Shaping a nanobody against a LysR-type helix-turn-helix protein

A tyrosine in a loop between helices sits amid the binding site on the target, an HTH lysR-type domain-containing protein. The binder is a nanobody (VHH) that meets this site with its CDR loops and part of its framework. All structures and binding effects here come from computation, and none is measured.

Target sequence: MIEIHKLNAFVAVVEESNISKAANRLYMQQPPLTRLIKSLEQELGTVLFKRLPRGVEVTEAGRVLYQEAVSILAHAQAIPKRVQNIAQGLEGQLHIGFTHSVGLHPFLPTLLHQFREQFPAVTIQLEEESSRDLIDAVFNEKLDLIFCVSPRHFVPSCRVYMCWMNH

Starting nanobody: EVQLVESGGGLVQAGESLRLSCAASGSDYGFNVMGWYRQPPGKQREGVAAIFMDGYEIYAESVKGRFAISKANAKNTVYLQMNSLRPEDTAVYYCKVEQGRDEYWGQGTQVTVSS

Predicted starting complex, target first:
């Protein structure tokens, strides 16, 4: 299993192009760092660096890993903020389904505009479906909310049904 | 911009303990590595201890078993518990944190251990 600190160690070696400088940057001695890199190479089944007279050069496989490692580390760094935003209702995705008849009425665009003003970090995904397919999608946890209207009353008696996905 | 505030330094007798803290502000994101360097009088700066994002801890051999690093992620704060202090631990201690490619250094705090 690839551990996050091994990715940190790898990224440091790539960026310094020198194992001794990377070890100093990581508050460690060179032999432990070399062992972390060797362990990572064994787990991946390939070498990640070429030895040079005055340092190391990343291999082609190493360049691919570097791109992936930087992305993984950036996502991990963002987790605390993203979790706190979701807990406060400030960020996330909201999957909303609606019937064609609701889509013809200005009610939904107006509501979504007001919602986006209050919760700008929440991404809204919209889907138009039949009432039956909307109910199935909520049941299958593919939609968070659905908007339906009574067939008899499009404008003066609109009913909107809201269902939150269960955890 | 990330700002580091170090505290907890001072003058103590050999065998006593100190706890350093370093609070990072100015970012809502986590850090790859947080840790401590020290510069003894007339010597080069050297690494003391560090803690990675996943909790992996690193110690210099000279402080292993005596020093303990920890962090409070909710406060972006790293701590160094220094036990069984010796005169050779006398140094200016610097907090350093790493975020992506950027590194940030504290101002340094003096630790003096008398015989």
């Amino acid at each position: 299993m690839i551990e996050i600190h091994k990715l940190n160690a790898f990224v440091a070696v790539v960026e310094e192009s020198n194992i001794s400088k990377a070890a100093n940057r990581l508050y460690m001695q060179q032999p432990p760092l070399t062992r972390l890199i060797k362990s990572l190479e064994q787990e991946l089944g390939t070498v990640l660096f070429k030895r040079l007279p005055r340092g190391v050069e990343v291999t082609e496989a190493g360049r691919v890993l570097y791109q992936e490692a930087v992305s993984i580390l950036a996502h991990a760094q963002a987790i605390p903020k993203r979790v706190q935003n979701i807990a406060q209702g400030l960020e996330g995705q909201l999957h909303i389904g609606f019937t064609h008849s609701v889509g013809l009425h200005p009610f939904l665009p107006t509501l979504l505009h007001q919602f986006r003003e209050q919760f700008p970090a929440v991404t809204i995904q919209l889907e138009e479906e039949s009432s039956r397919d909307l109910i199935d999608a909520v049941f299958n946890e593919k939609l968070d909310l659905i908007f339906c209207v009574s067939p008899r009353h499009f404008v003066p008696s609109c009913r909107v049904y809201m269902c939150w996905m269960n955890h | 911009e990330v700002q580091l505030v170090e505290s907890g330094g001072g003058l103590v007798q050999a065998g006593e303990s100190l706890r350093l803290s370093c609070a990072a502000s100015g970012s809502d994101y986590g850090f790859n590595v947080m840790g401590w360097y020290r510069q003894p009088p007339g010597k080069q700066r050297e690494g003391v201890a560090a803690i990675f994002m996943d909790g992996y801890e690193i110690y210099a051999e000279s402080v292993k078993g005596r020093f303990a690093i920890s962090k409070a992620n909710a406060k972006n704060t790293v701590y160094l518990q220094m036990n069984s202090l010796r005169p050779e631990d006398t140094a200016v201690y610097y907090c350093k944190v790493e975020q992506g490619r950027d590194e940030y250094w504290g101002q340094g705090t003096q630790v003096t251990v008398s015989s």

Numbering runs sequentially along each chain, not by an antibody scheme, which makes that tyrosine target Y27. Mutations are always in the binder, and each design is compared with its parent, the best design so far.

1. Binder N32 in CDR1 hydrogen-bonds to target N8 and Q77. What does N32D do? Result: Computed binding goes down sharply, and no reliable pose emerges. Aspartate keeps the shape of asparagine but trades a hydrogen-bond donor for a negative charge, which probably suits these neutral amides poorly.

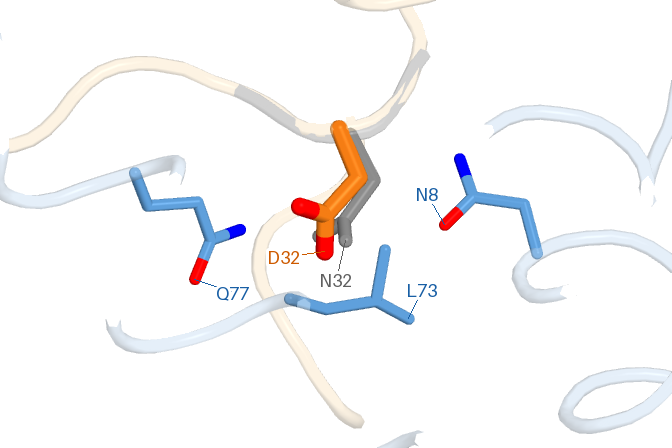
N32D near target N8, L73 and Q77, with the old side chain gray, the new one orange and target residues blue. These views use one predicted model apiece and draw its polar contacts as dashes; the text follows the consensus of the predictions, so the two can differ.

2. Binder V33 rests against target Y27, while R101 in CDR3 forms a salt bridge with target E15 and a hydrogen bond with Y66. How does V33F/R101A fare? Result: Computed binding goes far down, leaving the binder's placement uncertain. Phenylalanine may crowd Y27, and alanine cannot keep the salt bridge, so either could be responsible.

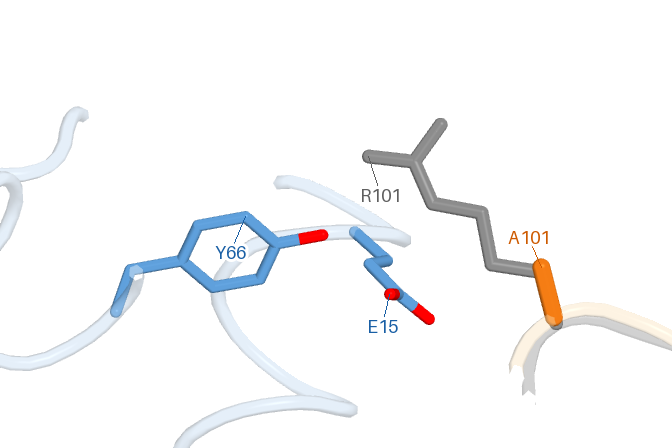
R101A with target E15 and Y66.

3. Binder Y29 touches target A78, and G100 only grazes target R25 and Q77. What follows from Y29M/G100V? Result: Computed binding is about level, and the parent stays. M29 contacts target Q77 and A78, while V100 meets L73 and A74 and makes a backbone hydrogen bond to Q77. Losses elsewhere, including the bond from binder N32 to target N8, may offset these gains.

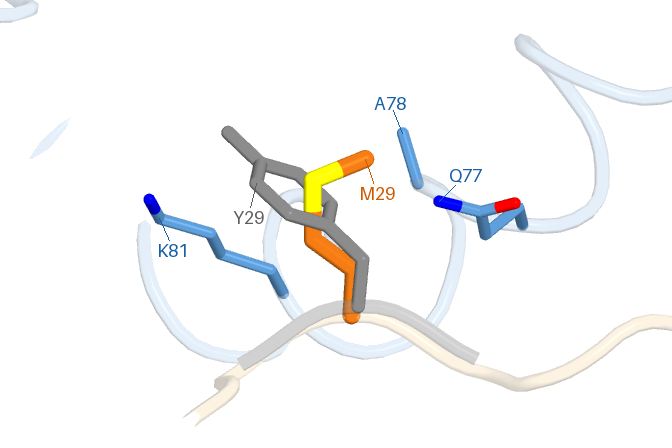
Y29M beside target Q77, A78 and K81.

4. Binder A50 in CDR2 lies against target Y27. What is the effect of A50V? Result: Computed binding drops steeply, with no dependable pose. The likely reason is that the space beside the ring fits a methyl group but not a branched side chain.

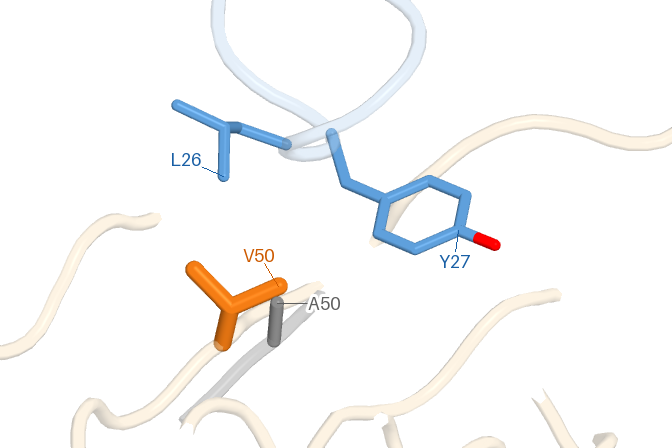
A50V next to target L26 and Y27.

5. Binder D54 in CDR2 touches target I4 and hydrogen-bonds to the backbone and side chain of H5, while Q99 brushes target Q77. What happens with D54T/Q99Y? Result: Computed binding goes down a long way, and the complex cannot be modelled with confidence. Threonine may be a poor substitute for a carboxylate at the start of a target helix, though the new tyrosine could also interfere.

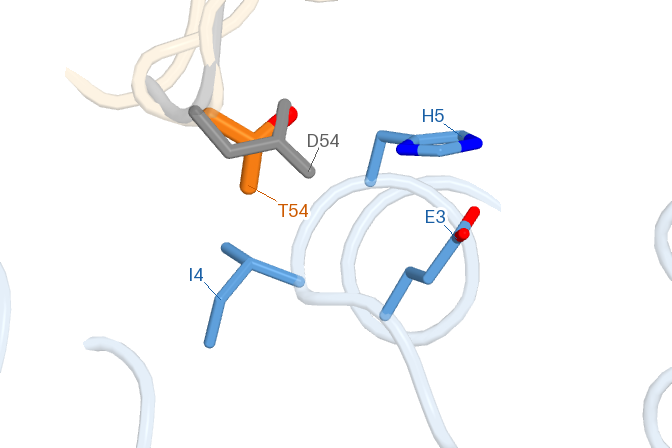
D54T near target E3, I4 and H5.

6. In CDR1, binder D28 forms a salt bridge with target K81, and Y29 touches target A78. Does D28G/Y29F change anything? Result: Computed binding holds roughly steady, so the parent is kept. G28 makes a backbone-to-backbone hydrogen bond with K81, and F29 lies against A78 and K81. This edge of the interface seems to accept different arrangements.

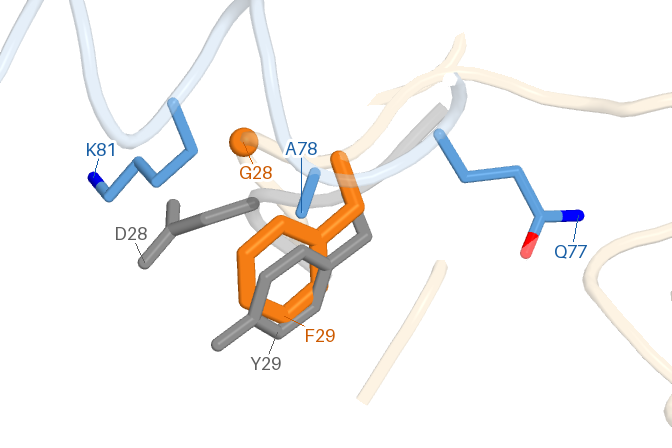
D28G/Y29F with target Q77, A78 and K81.

7. Binder V33 contacts target Y27, and I58 in CDR2 contacts target M28. What comes of V33P/I58Y? Result: Computed binding goes up sharply, and this design becomes the parent. P33 stays against Y27, while Y58 spreads over target Y27, M28 and P32 and hydrogen-bonds to the Q29 backbone. Binder N32 loses its bond to target Q77. The broad ring and its hydroxyl plausibly explain the gain, but this design alone cannot separate the mutations.

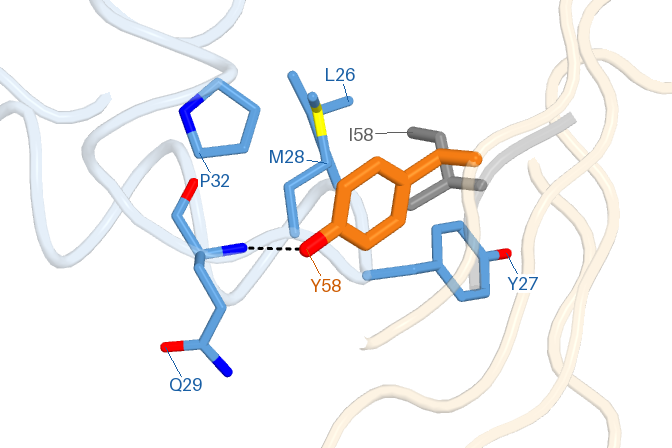
I58Y among target Y27, M28, Q29 and P32.

8. Binder N32 now hydrogen-bonds to target N8 and leans on Q77. How does N32D behave in this parent? Result: Computed binding again goes far down. The binder adopts another pose, with D32 against target V149. The same outcome in both parents suggests that the original site favors a neutral amide here.

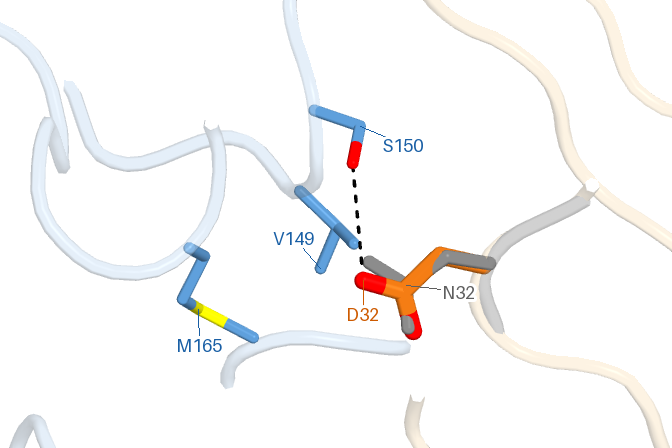
N32D with target V149, S150 and M165.

9. Binder G35 in CDR1 makes only faint contact with target Y27. What does G35I bring? Result: There is a large fall in computed binding. The nanobody docks differently, placing I35 on target S101 and L104. Glycine probably leaves room for Y27 that isoleucine would fill.

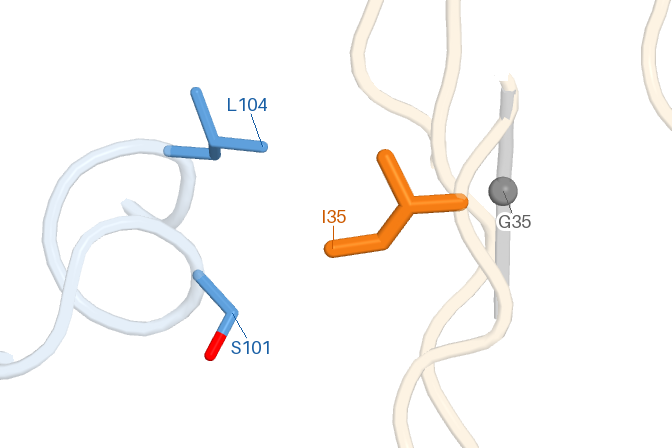
G35I beside target S101 and L104.

10. Binder Y58 covers target Y27, M28 and P32 and bonds to the Q29 backbone. What happens with Y58I, while binder P33 stays? Result: Computed binding goes down steeply. I58 reaches only M28, and the hydrogen bond is gone. This isolates the tyrosine as a major contributor in the parent, probably through both its ring and its hydroxyl.

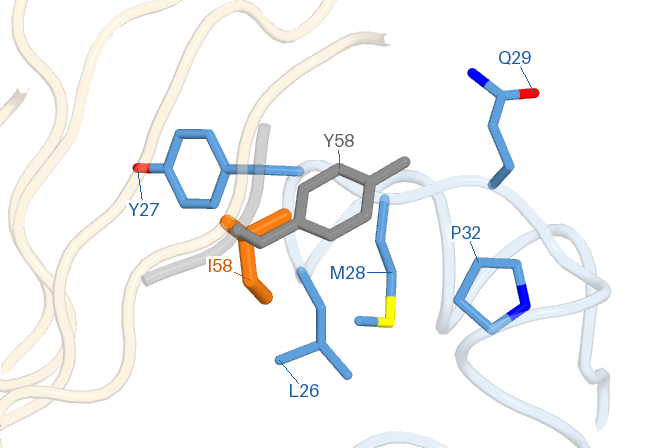
Y58I among target Y27, M28, Q29 and P32.

11. In CDR2, binder F52 nestles against target H5, N8 and L26, and Y56 also touches H5. How does F52G/Y56A fare? Result: Computed binding falls heavily, and no trustworthy pose is found. Removing both rings presumably strips away the packing around H5, though the share of each is unknown.

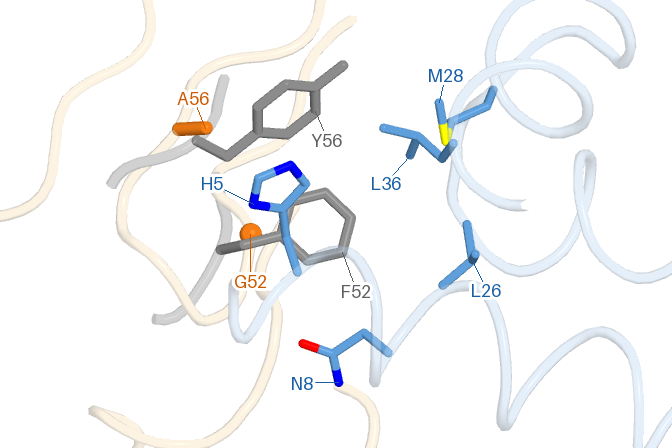
F52G/Y56A with target H5, N8, L26, M28 and L36.

12. Binder D54 hydrogen-bonds to the backbone of target I4 and H5 and to the H5 side chain, and Y56 lies against H5. What is the effect of D54E/Y56F? Result: Computed binding goes far down, without a convincing pose. Glutamate keeps the charge but may be too long for those backbone bonds. Loss of the tyrosine hydroxyl could also matter.

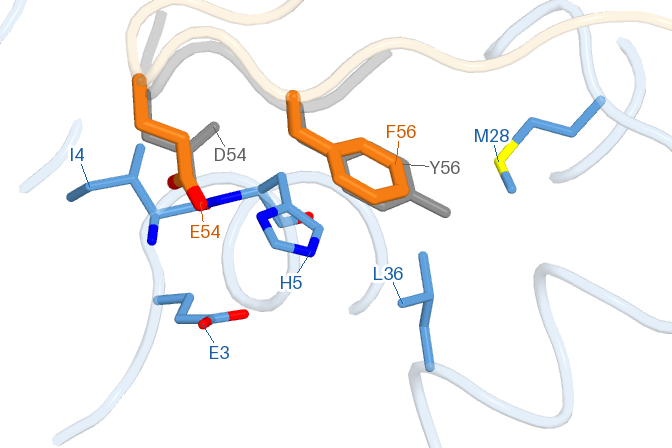
D54E/Y56F near target E3, I4, H5, M28 and L36.

13. In this parent, binder E98 in CDR3 only skims target R25 and Q77. What does E98D do? Result: Computed binding goes down. D98 forms a salt bridge with R25, and binder P33 gains a backbone hydrogen bond to target Y27. However, binder D28 and Y29 lose their packing against target K81 and A78, and N32 loses its bond to target N8. The shorter acid may reach R25 at the expense of these CDR1 contacts.

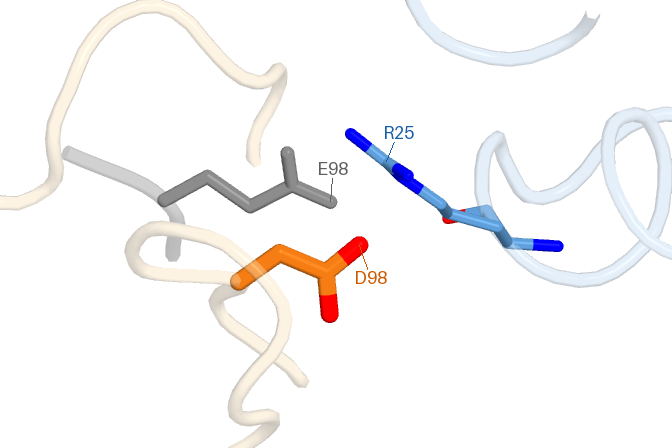
E98D beside target R25.

14. Binder Y58 engages target Y27, M28, Q29 and P32, and R101 pairs with target E15. What follows from Y58I/R101Y? Result: Computed binding drops greatly, and the pose is unresolved. Y58I alone already causes a large fall, so little can be inferred about R101Y.

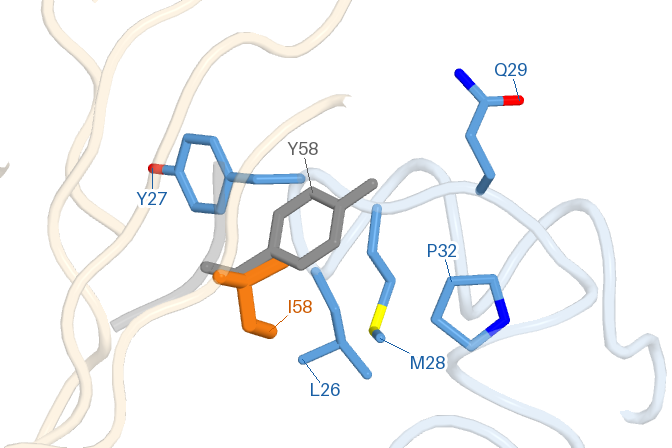
Y58I with target L26, Y27, M28, Q29 and P32.

15. Binder Y56 rests on target H5. What comes of Y56W? Result: Computed binding goes up, and the mutation is carried forward. W56 keeps the H5 contact and extends to target M28 and L36. The larger indole ring likely covers nonpolar surface that tyrosine cannot reach.

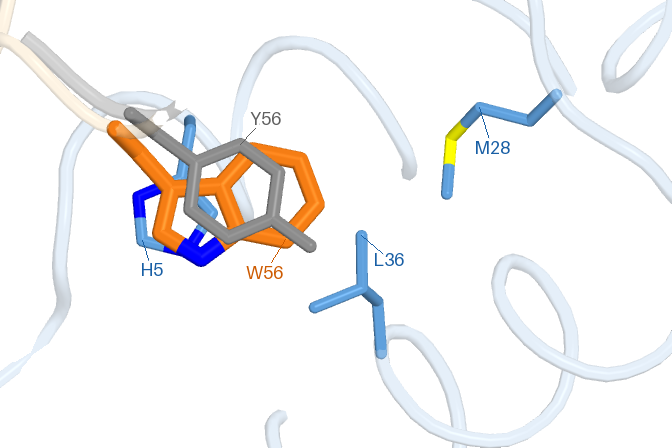
Y56W among target H5, M28 and L36.

16. In the parent carrying W56, binder E98 forms a salt bridge with target R25. How does E98L fare? Result: Computed binding rises, making this the new parent. L98 has only glancing contact with target R25, L26, Y27 and Q77, so the contacts do not explain the gain. One possibility, consistent with E98D, is that shielding an acid from water here costs more than its salt bridge returns.

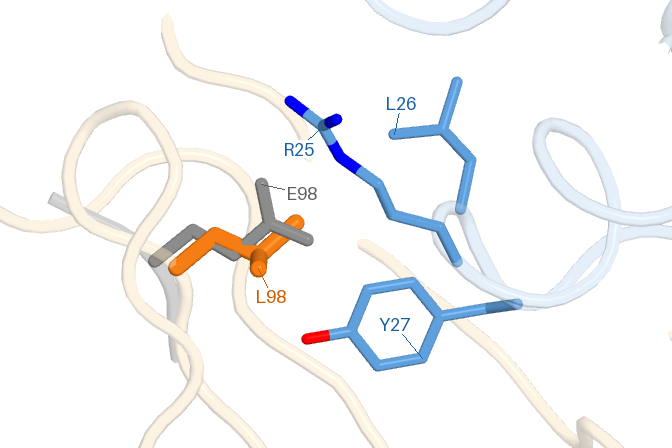
E98L near target R25, L26 and Y27.

17. Binder P33 sits against target L26 and Y27, while Y58 covers target Y27, M28 and P32 and bonds to Q29. What happens with P33F/Y58D? Result: Computed binding goes down sharply, with no credible pose. Aspartate puts a charge where a ring meets largely nonpolar surface, and phenylalanine may be too bulky beside Y27. Either could account for the loss.

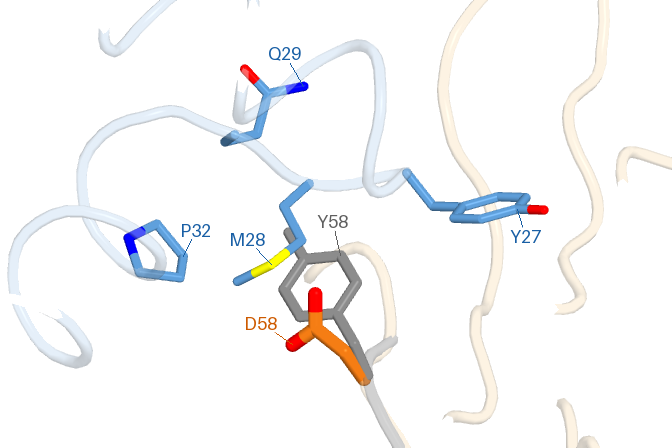
Y58D with target Y27, M28, Q29 and P32.

The best design overall is design 16, which carries V33P/Y56W/I58Y/E98L. Its computed binding is far above that of the starting nanobody, and its interface is predicted with confidence.

Final sequence: EVQLVESGGGLVQAGESLRLSCAASGSDYGFNPMGWYRQPPGKQREGVAAIFMDGWEYYAESVKGRFAISKANAKNTVYLQMNSLRPEDTAVYYCKVLQGRDEYWGQGTQVTVSS

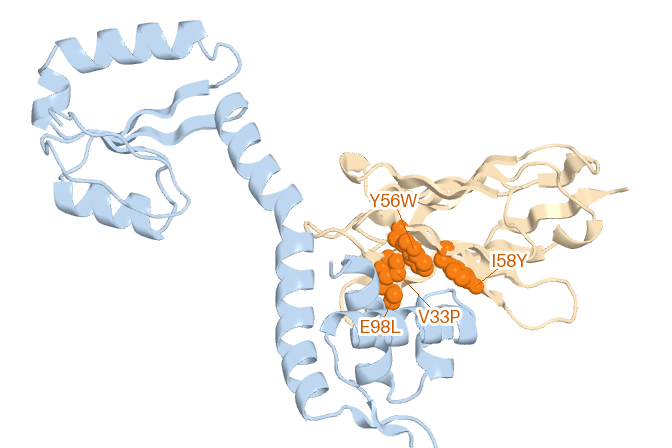
The whole final complex, with the target pale blue, the binder pale orange and the side chains of V33P/Y56W/I58Y/E98L as orange spheres.

The predictions favor a binder that surrounds target Y27 without crowding it. Binder P33, Y37, A50, Y58 and K96 lie against that residue, and G35 offers it a backbone hydrogen bond. Positions 35 and 50 do best small, and position 33 accepts compact valine or proline. Large aromatics are favored in CDR2, with tyrosine at 58 reaching target P32 and the Q29 backbone, and tryptophan at 56 spanning target H5, M28 and L36.

The predictions also favor neutral asparagine at binder 32, facing target N8, and leucine over an acid at binder 98. Keeping binder F52 and D54 by target H5, and R101 by target E15, looks prudent, though that evidence comes only from paired mutations. Binder positions 28, 29 and 100 appear more tolerant. For predicted binding, avoid added bulk at binder 35, 50 and probably 33, a negative charge at 32, and loss of the tyrosine at 58.